# Designing a nanobody against a tick chitin-binding domain protein

A tryptophan, with its broad double ring, marks the site studied here. It lies on a strand of the target, a chitin-binding type-2 domain-containing protein from hard ticks (Ixodidae), and the sequence shown may be just one domain of that protein. The binder is a nanobody (VHH) of 114 residues. All structures and binding effects are computed, not measured, and may be mistaken.

Target sequence: MLLYATLIFVGLLGLEPAQGVGNCPRRWGMYADEANCGKFYNCVDGKSFPFDCPEGLAYNERRGVCDWPDLVERCDAEAYLGFQCPEPTAYELQDFVNPPYAHPRDCAKHFVCVSTYYGKRLPRLLSCDEGTVFNPSTRTCDEPVNVPGCENYYGAQENPFNKGQTLRRQGR

Starting nanobody: QVQLVETGGGLVQPGGSLRLSCTASGFLSNINFATWYRQAPGKQRELVAVILIRSGLSNYTDSVRGRFTISRDNTKNMVYLQMNSLKPEDTAVYYCNVDTNDSWGQGTQVTVSS

Predicted complex (target, then binder):
Amino acid sequence: MLLYATLIFVGLLGLEPAQGVGNCPRRWGMYADEANCGKFYNCVDGKSFPFDCPEGLAYNERRGVCDWPDLVERCDAEAYLGFQCPEPTAYELQDFVNPPYAHPRDCAKHFVCVSTYYGKRLPRLLSCDEGTVFNPSTRTCDEPVNVPGCENYYGAQENPFNKGQTLRRQGR
Amino acid sequence: QVQLVETGGGLVQPGGSLRLSCTASGFLSNINFATWYRQAPGKQRELVAVILIRSGLSNYTDSVRGRFTISRDNTKNMVYLQMNSLKPEDTAVYYCNVDTNDSWGQGTQVTVSS
């Protein structure tokens, strides 16, 4: 009769597999979030540290960097960015080979559409340089004063003749 | 195997600040991430903060978030931990490490007491 099995069971129950916590499939490494292309985790000895890619980028697990969403395996760039690249009109193509598109909710942002090797056009989110906003009429980044609805995106400019009269302590 | 040297610890009153420094053998450009750990007397070594070397992105455990800042300087080959608003609960020996390296430096003692 083999009663030695009880000592083996006690030894095996002393260790849990190193499964990680949260999104840690292994104790060490960098892993994409399954639900959000723009999130990833650094697993340090089984502890998960979440990170966000810069806005509009997605974590490329194969390359270990934040990258364009269209280059990220298992990232749906259109769903992630909330933008579907329209077919350009003949009028648009008179001035642009690949027209950029205004972001529907942010004056300083726009989409460019890139072709994949299989012909579909996918969006990439870009920002205008600081101090400028996207002008949908010219399809370029421009001064806010030239873009209706975006004039005050960086805050209203005070009339220079009135500027000194409002220098009292506002704090902000 | 990476050799690590921690410096900058000391005695400080609650609410005070200290800046810890860490050097690692080799170049930071070859390292994916750096970490700070701490070990209080009678406790296991615990994670404090992580920085991704290439991007500079950092994250923290909840006990130190908003008070501690991990950073690096690739030109000086240094990793830092700026500790502000120190509490007695932060009293520990602090260790840095890099990637999956399993060797430890001697650490640097931080003592927060009135």

Numbering runs sequentially along each chain, without an antibody scheme. The target's strands present a largely hydrophobic surface of W28, M30, F40, V44, F49 and F51, with N42 and K47 among them.

In the starting model, the binder's CDR1 sets F33 against target W28, N42 and V44, and T35 against V44. CDR2 reaches the target's phenylalanines through V50, L52, L57 and N59. Framework residues L47 and T61 meet target K47 and F49, and T100 of CDR3 touches W28. Each candidate is built on, and compared with, the working design, the best one so far.

## 1. T100->F

T100->F is predicted to diminish binding sharply. In CDR3, both threonine and phenylalanine touch target W28, so the larger side chain finds no new partner. Aromatic rings often pair well, but a rigid ring may be hard to accommodate here. The contacts alone do not explain the loss.

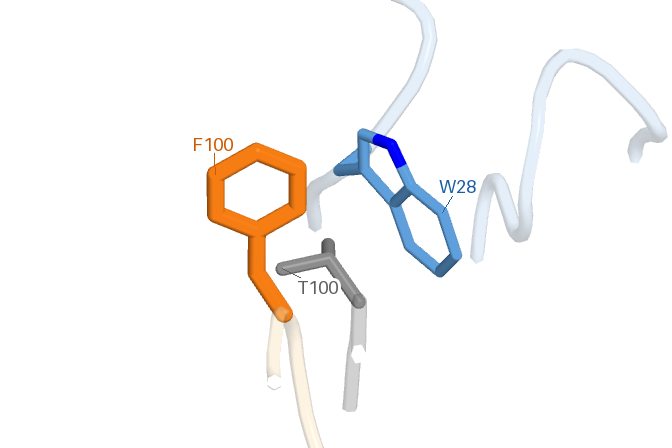
T100->F beside target W28, with the old side chain in gray, the new one in orange and target residues in blue. Throughout, dashed lines are the polar contacts of just the one model drawn; some don't hold up in repeat predictions, and the text doesn't count them.

## 2. L57->I

L57->I is expected to give a much weaker binder. Leucine in CDR2 rests against target F51, whereas with isoleucine the complex cannot be modelled reliably. The two are isomers, but isoleucine branches next to the backbone, which may suit this position poorly.

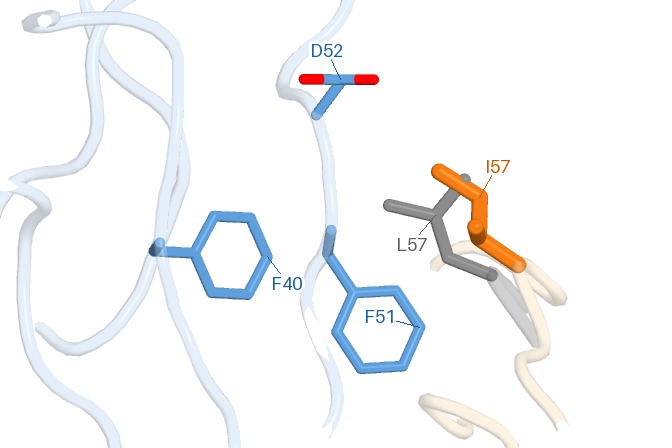
L57->I with target F40, F51 and D52.

## 3. L52->Y + I53->V + D99->N

L52->Y + I53->V + D99->N is predicted to be severely damaging. Binder L52 sits centrally, among target M30, F40, N42 and F51, while I53 has no lasting contact and D99 only grazes W28. The candidate has no dependable binding mode. Position 52 is the natural suspect, though this combination cannot separate the effects.

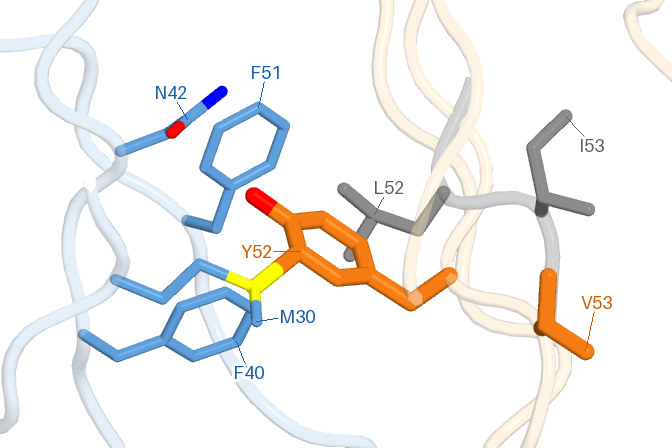
L52->Y + I53->V with target M30, F40, N42 and F51.

## 4. F33->Y + T35->G + L52->M

F33->Y + T35->G + L52->M is predicted to be highly deleterious. It adds a hydroxyl to the ring facing target W28, N42 and V44, removes a side chain touching V44, and puts a flexible chain in place of the central leucine. The placement of the nanobody becomes uncertain, and no single change can be blamed.

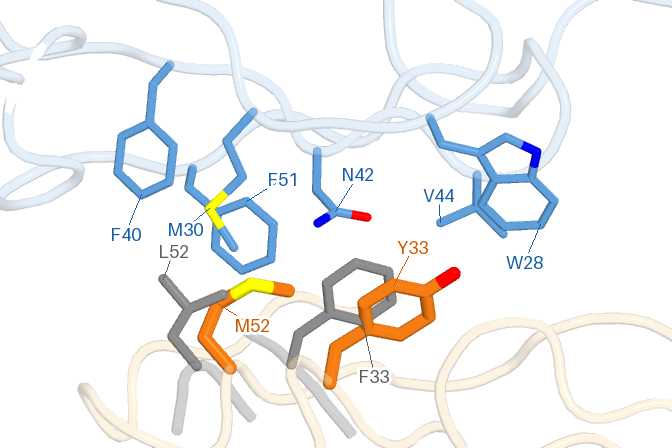
F33->Y + L52->M with target W28, M30, F40, N42, V44 and F51.

## 5. F33->R + S58->A + T100->G

With F33->R + S58->A + T100->G, the nanobody is expected to be a far weaker binder. Binder F33 and T100 both meet target W28, and S58 merely brushes F51. A long charged chain at 33 and no side chain at 100 could leave the tryptophan poorly covered, but the model is too uncertain to show this.

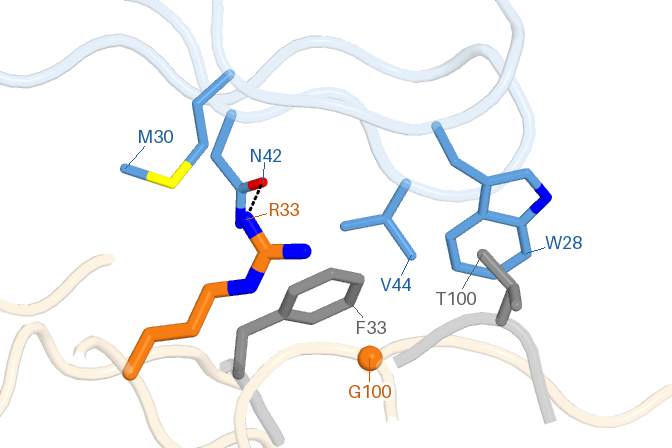
F33->R + T100->G with target W28, M30, N42 and V44.

## 6. L52->Y

On its own, L52->Y is predicted to diminish binding greatly. Leucine's fit among target M30, F40, N42 and F51 gives way to a complex with no reliable arrangement, probably because the space is too tight for a phenol ring. This change is enough to account for candidate 3, although it does not show that the other changes there are harmless.

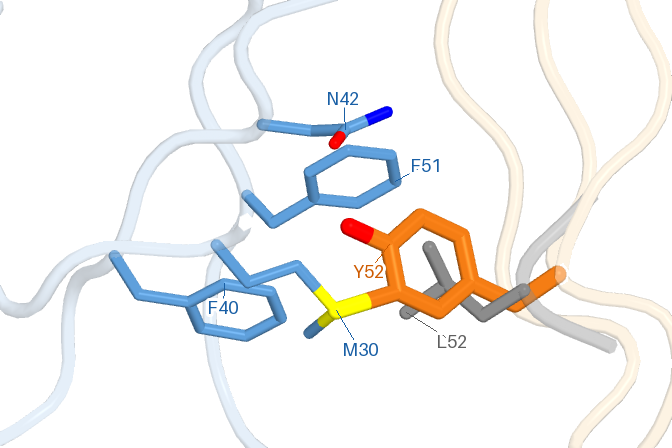
L52->Y with target M30, F40, N42 and F51.

## 7. N32->K

N32->K is predicted to be beneficial. Neither asparagine nor lysine at this CDR1 position keeps a steady contact with the target, so the contacts offer no explanation. An effect on loop shape or overall charge is possible. K32 joins the working design, in whose model L52 touches target F40, N42 and F51.

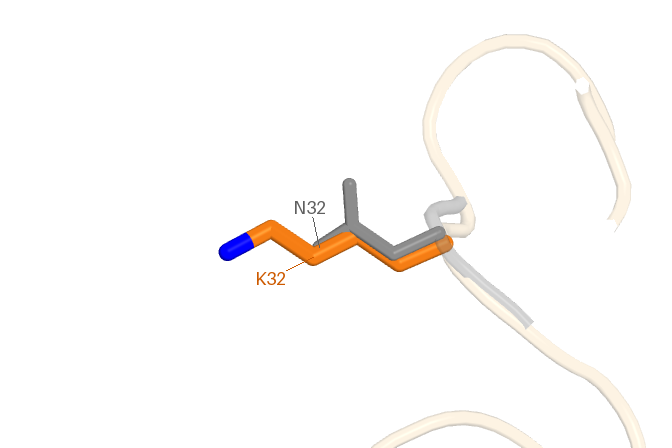
N32->K, with no target residue near enough to be drawn.

## 8. L52->P

L52->P is expected to make a weaker binder. Proline keeps target F40 and F51 and exchanges N42 for M30. Nearby, binder L57 reaches F40, and R54 touches target V65 and hydrogen-bonds to the backbone of R63. The added contacts do not compensate, perhaps because proline restricts the CDR2 backbone and fills the space less well.

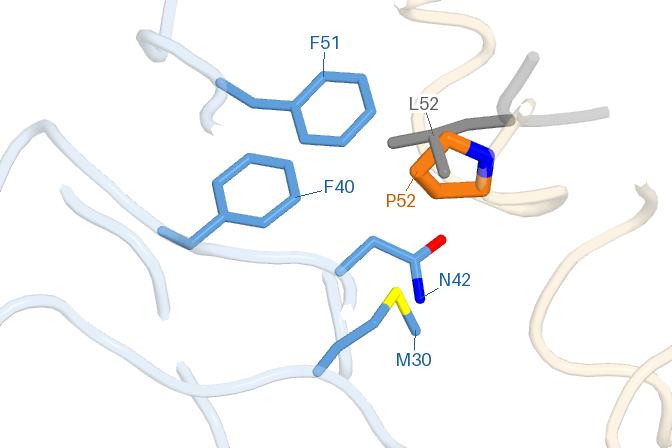
L52->P with target M30, F40, N42 and F51.

## 9. N30->S + F33->Y + A34->G

N30->S + F33->Y + A34->G is predicted to be very damaging. Binder positions 30 and 34 have no stable target contact before or after. Tyrosine at 33 keeps target N42 and V44 but loses W28. That loss is a plausible cause, though the other changes may also reshape CDR1.

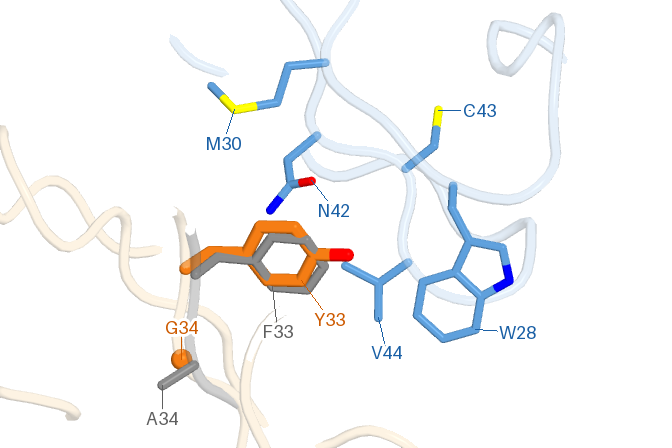
F33->Y + A34->G with target W28, M30, N42, C43 and V44.

## 10. L52->V

A much weaker binder is expected from L52->V. Valine keeps target F51 and picks up M30, but loses F40 and N42. Binder L57 now meets F40, while T61 leaves F49. Valine is one carbon smaller than leucine and seems too short to span the gap between target F40 and F51.

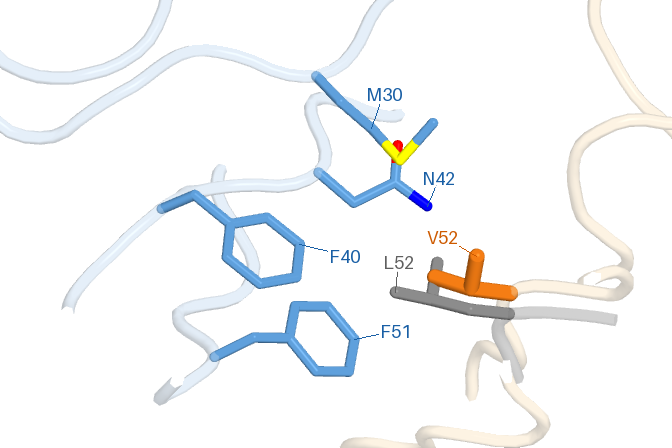
L52->V with target M30, F40, N42 and F51.

## 11. T100->M

T100->M is predicted to be neutral. Methionine touches target W28 just as threonine does. Set beside candidate 1, this suggests that a flexible chain can adapt where a rigid ring cannot, although extra length brings no evident gain. The working design keeps T100.

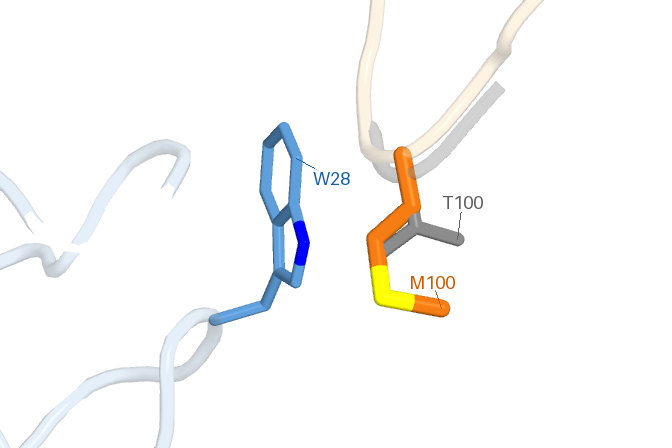
T100->M beside target W28.

## 12. N59->F

N59->F is predicted to be strongly deleterious. In CDR2, asparagine lies against target F49 and F51 and hydrogen-bonds to the backbone of P50. Phenylalanine cannot make that bond, and it meets F40 and F51 instead, with the nanobody docked differently. The bond probably helps fix the binder's position on a surface where hydrophobic contacts can form in several ways.

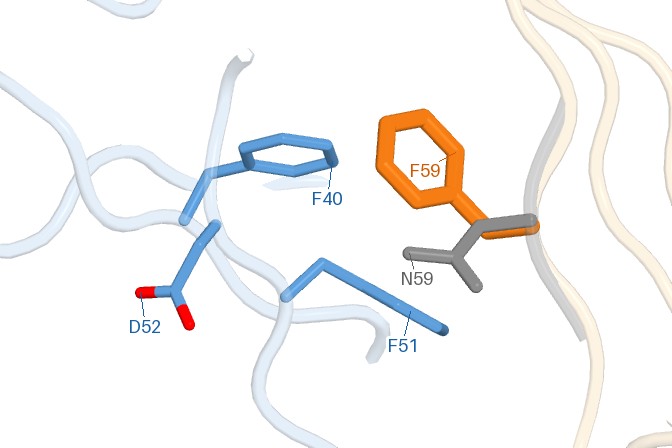
N59->F with target F40, F51 and D52, the old binder laid onto the new pose.

## 13. L52->I + L57->M

L52->I + L57->M is predicted to boost binding. Isoleucine holds target F40 and F51 and trades N42 for M30. Methionine keeps F51 and extends to F40, while binder F33 also gains M30. Both new side chains are nonpolar and appear to fit the target's aromatic patch well, the unbranched methionine perhaps bending along the rings. Neither is tested alone, so they share the credit, and both enter the working design.

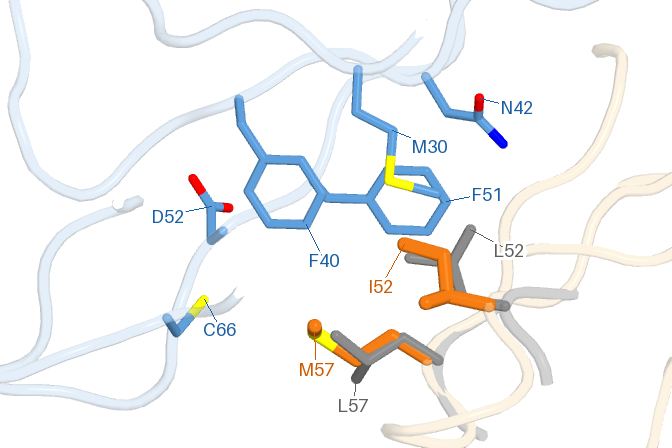
L52->I + L57->M with target M30, F40, N42, F51, D52 and C66.

## 14. V50->Y + M57->H

V50->Y + M57->H is predicted to diminish binding drastically. Binder V50 lies against target F49 and F51, and M57 against F40 and F51. With rings at both positions, no trustworthy complex emerges. Tyrosine may crowd the interface, and histidine may be too polar for the patch, but their effects cannot be told apart.

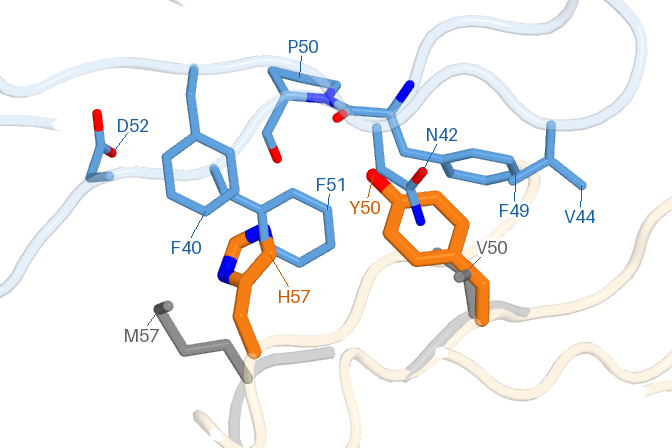
V50->Y + M57->H laid onto the earlier design's pose, with target F40, N42, V44, F49, P50, F51 and D52.

## 15. F33->N + A34->G + T100->A

F33->N + A34->G + T100->A is predicted to be advantageous. Asparagine at 33 gives up phenylalanine's contacts with target M30 and V44, but keeps W28 and forms a hydrogen bond to N42. Alanine at 100 still touches W28, and position 34 stays out of contact.

Elsewhere, framework Y37 gains a hydrogen bond to target D45, and binder V50 shifts from F51 to V44. Binder T35 largely withdraws from V44, and L47 leaves target K47. Smaller side chains may let the nanobody settle where polar groups pair up, although no one change is isolated. All three pass into the working design.

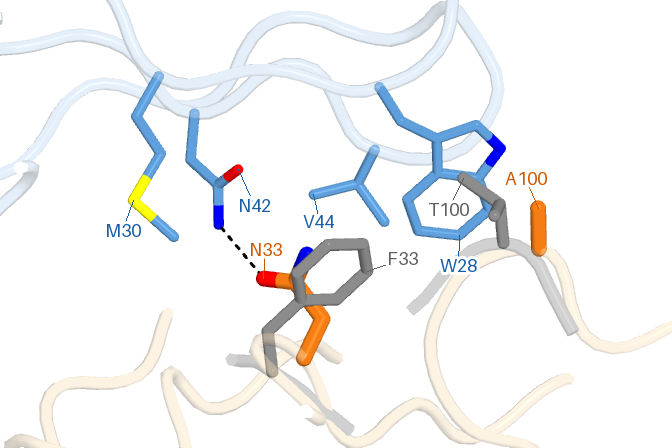
F33->N + T100->A with target W28, M30, N42 and V44.

## 16. N33->H + T35->L + D99->N

N33->H + T35->L + D99->N is expected to yield a far weaker binder. Histidine still hydrogen-bonds to target N42 but loses W28. Leucine at 35 makes firmer contact with V44, position 99 loses its faint touch on W28, and the bond from binder Y37 to target D45 disappears. The added bulk may undo the previous fit, so the bond to N42 does not appear sufficient in itself.

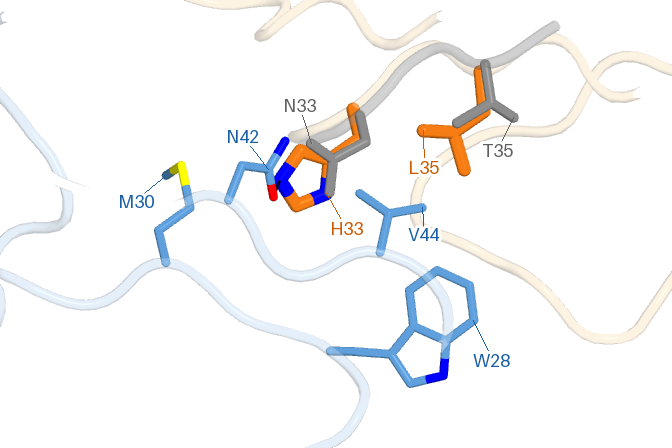
N33->H + T35->L with target W28, M30, N42 and V44.

## The resulting design

Candidate 15 is the best overall, carrying N32->K + F33->N + A34->G + L52->I + L57->M + T100->A. It is expected to be a much stronger binder than the starting nanobody, and its interface is modelled with confidence.

Final nanobody: QVQLVETGGGLVQPGGSLRLSCTASGFLSNIKNGTWYRQAPGKQRELVAVIIIRSGMSNYTDSVRGRFTISRDNTKNMVYLQMNSLKPEDTAVYYCNVDANDSWGQGTQVTVSS

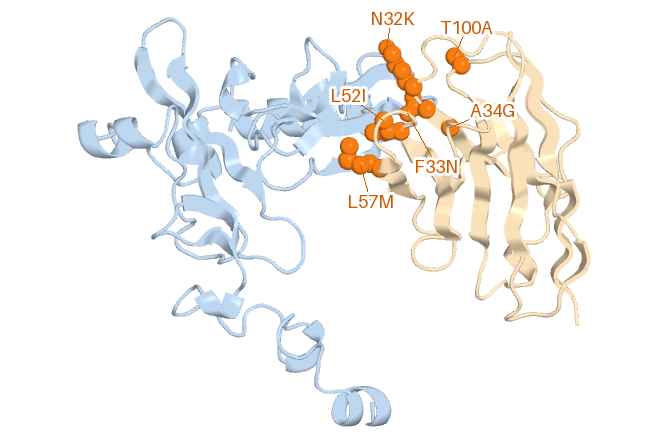
The whole final complex, with the target in pale blue, the binder in pale orange and side chains that differ from the start as orange spheres.

## What this target wants from a binder

Over target M30, F40 and F51, the predictions favor medium-sized nonpolar side chains, best represented by the binder's I52 and M57 together. Tyrosine, valine and proline at 52, and isoleucine at 57, are each predicted to weaken binding. Binder L47 and V50 cover target V44 and F49, with T61 against K47 and F49, and R54 against V65.

Around target W28, the favored combination is compact: N33, which also hydrogen-bonds to N42, alongside G34 and A100. The other polar anchors are binder N59, bonded to the backbone of target P50, and Y37, bonded to target D45. K32 is favored too, for reasons the contacts do not reveal.

Above all, the predictions argue against answering this aromatic surface with more rings. Every candidate that introduces one, at 33, 50, 52, 57, 59 or 100, fares much worse, though only at 52, 59 and 100 is that change tested alone. The models prefer modest side chains that fit against the target's rings, held in place by well-positioned hydrogen bonds.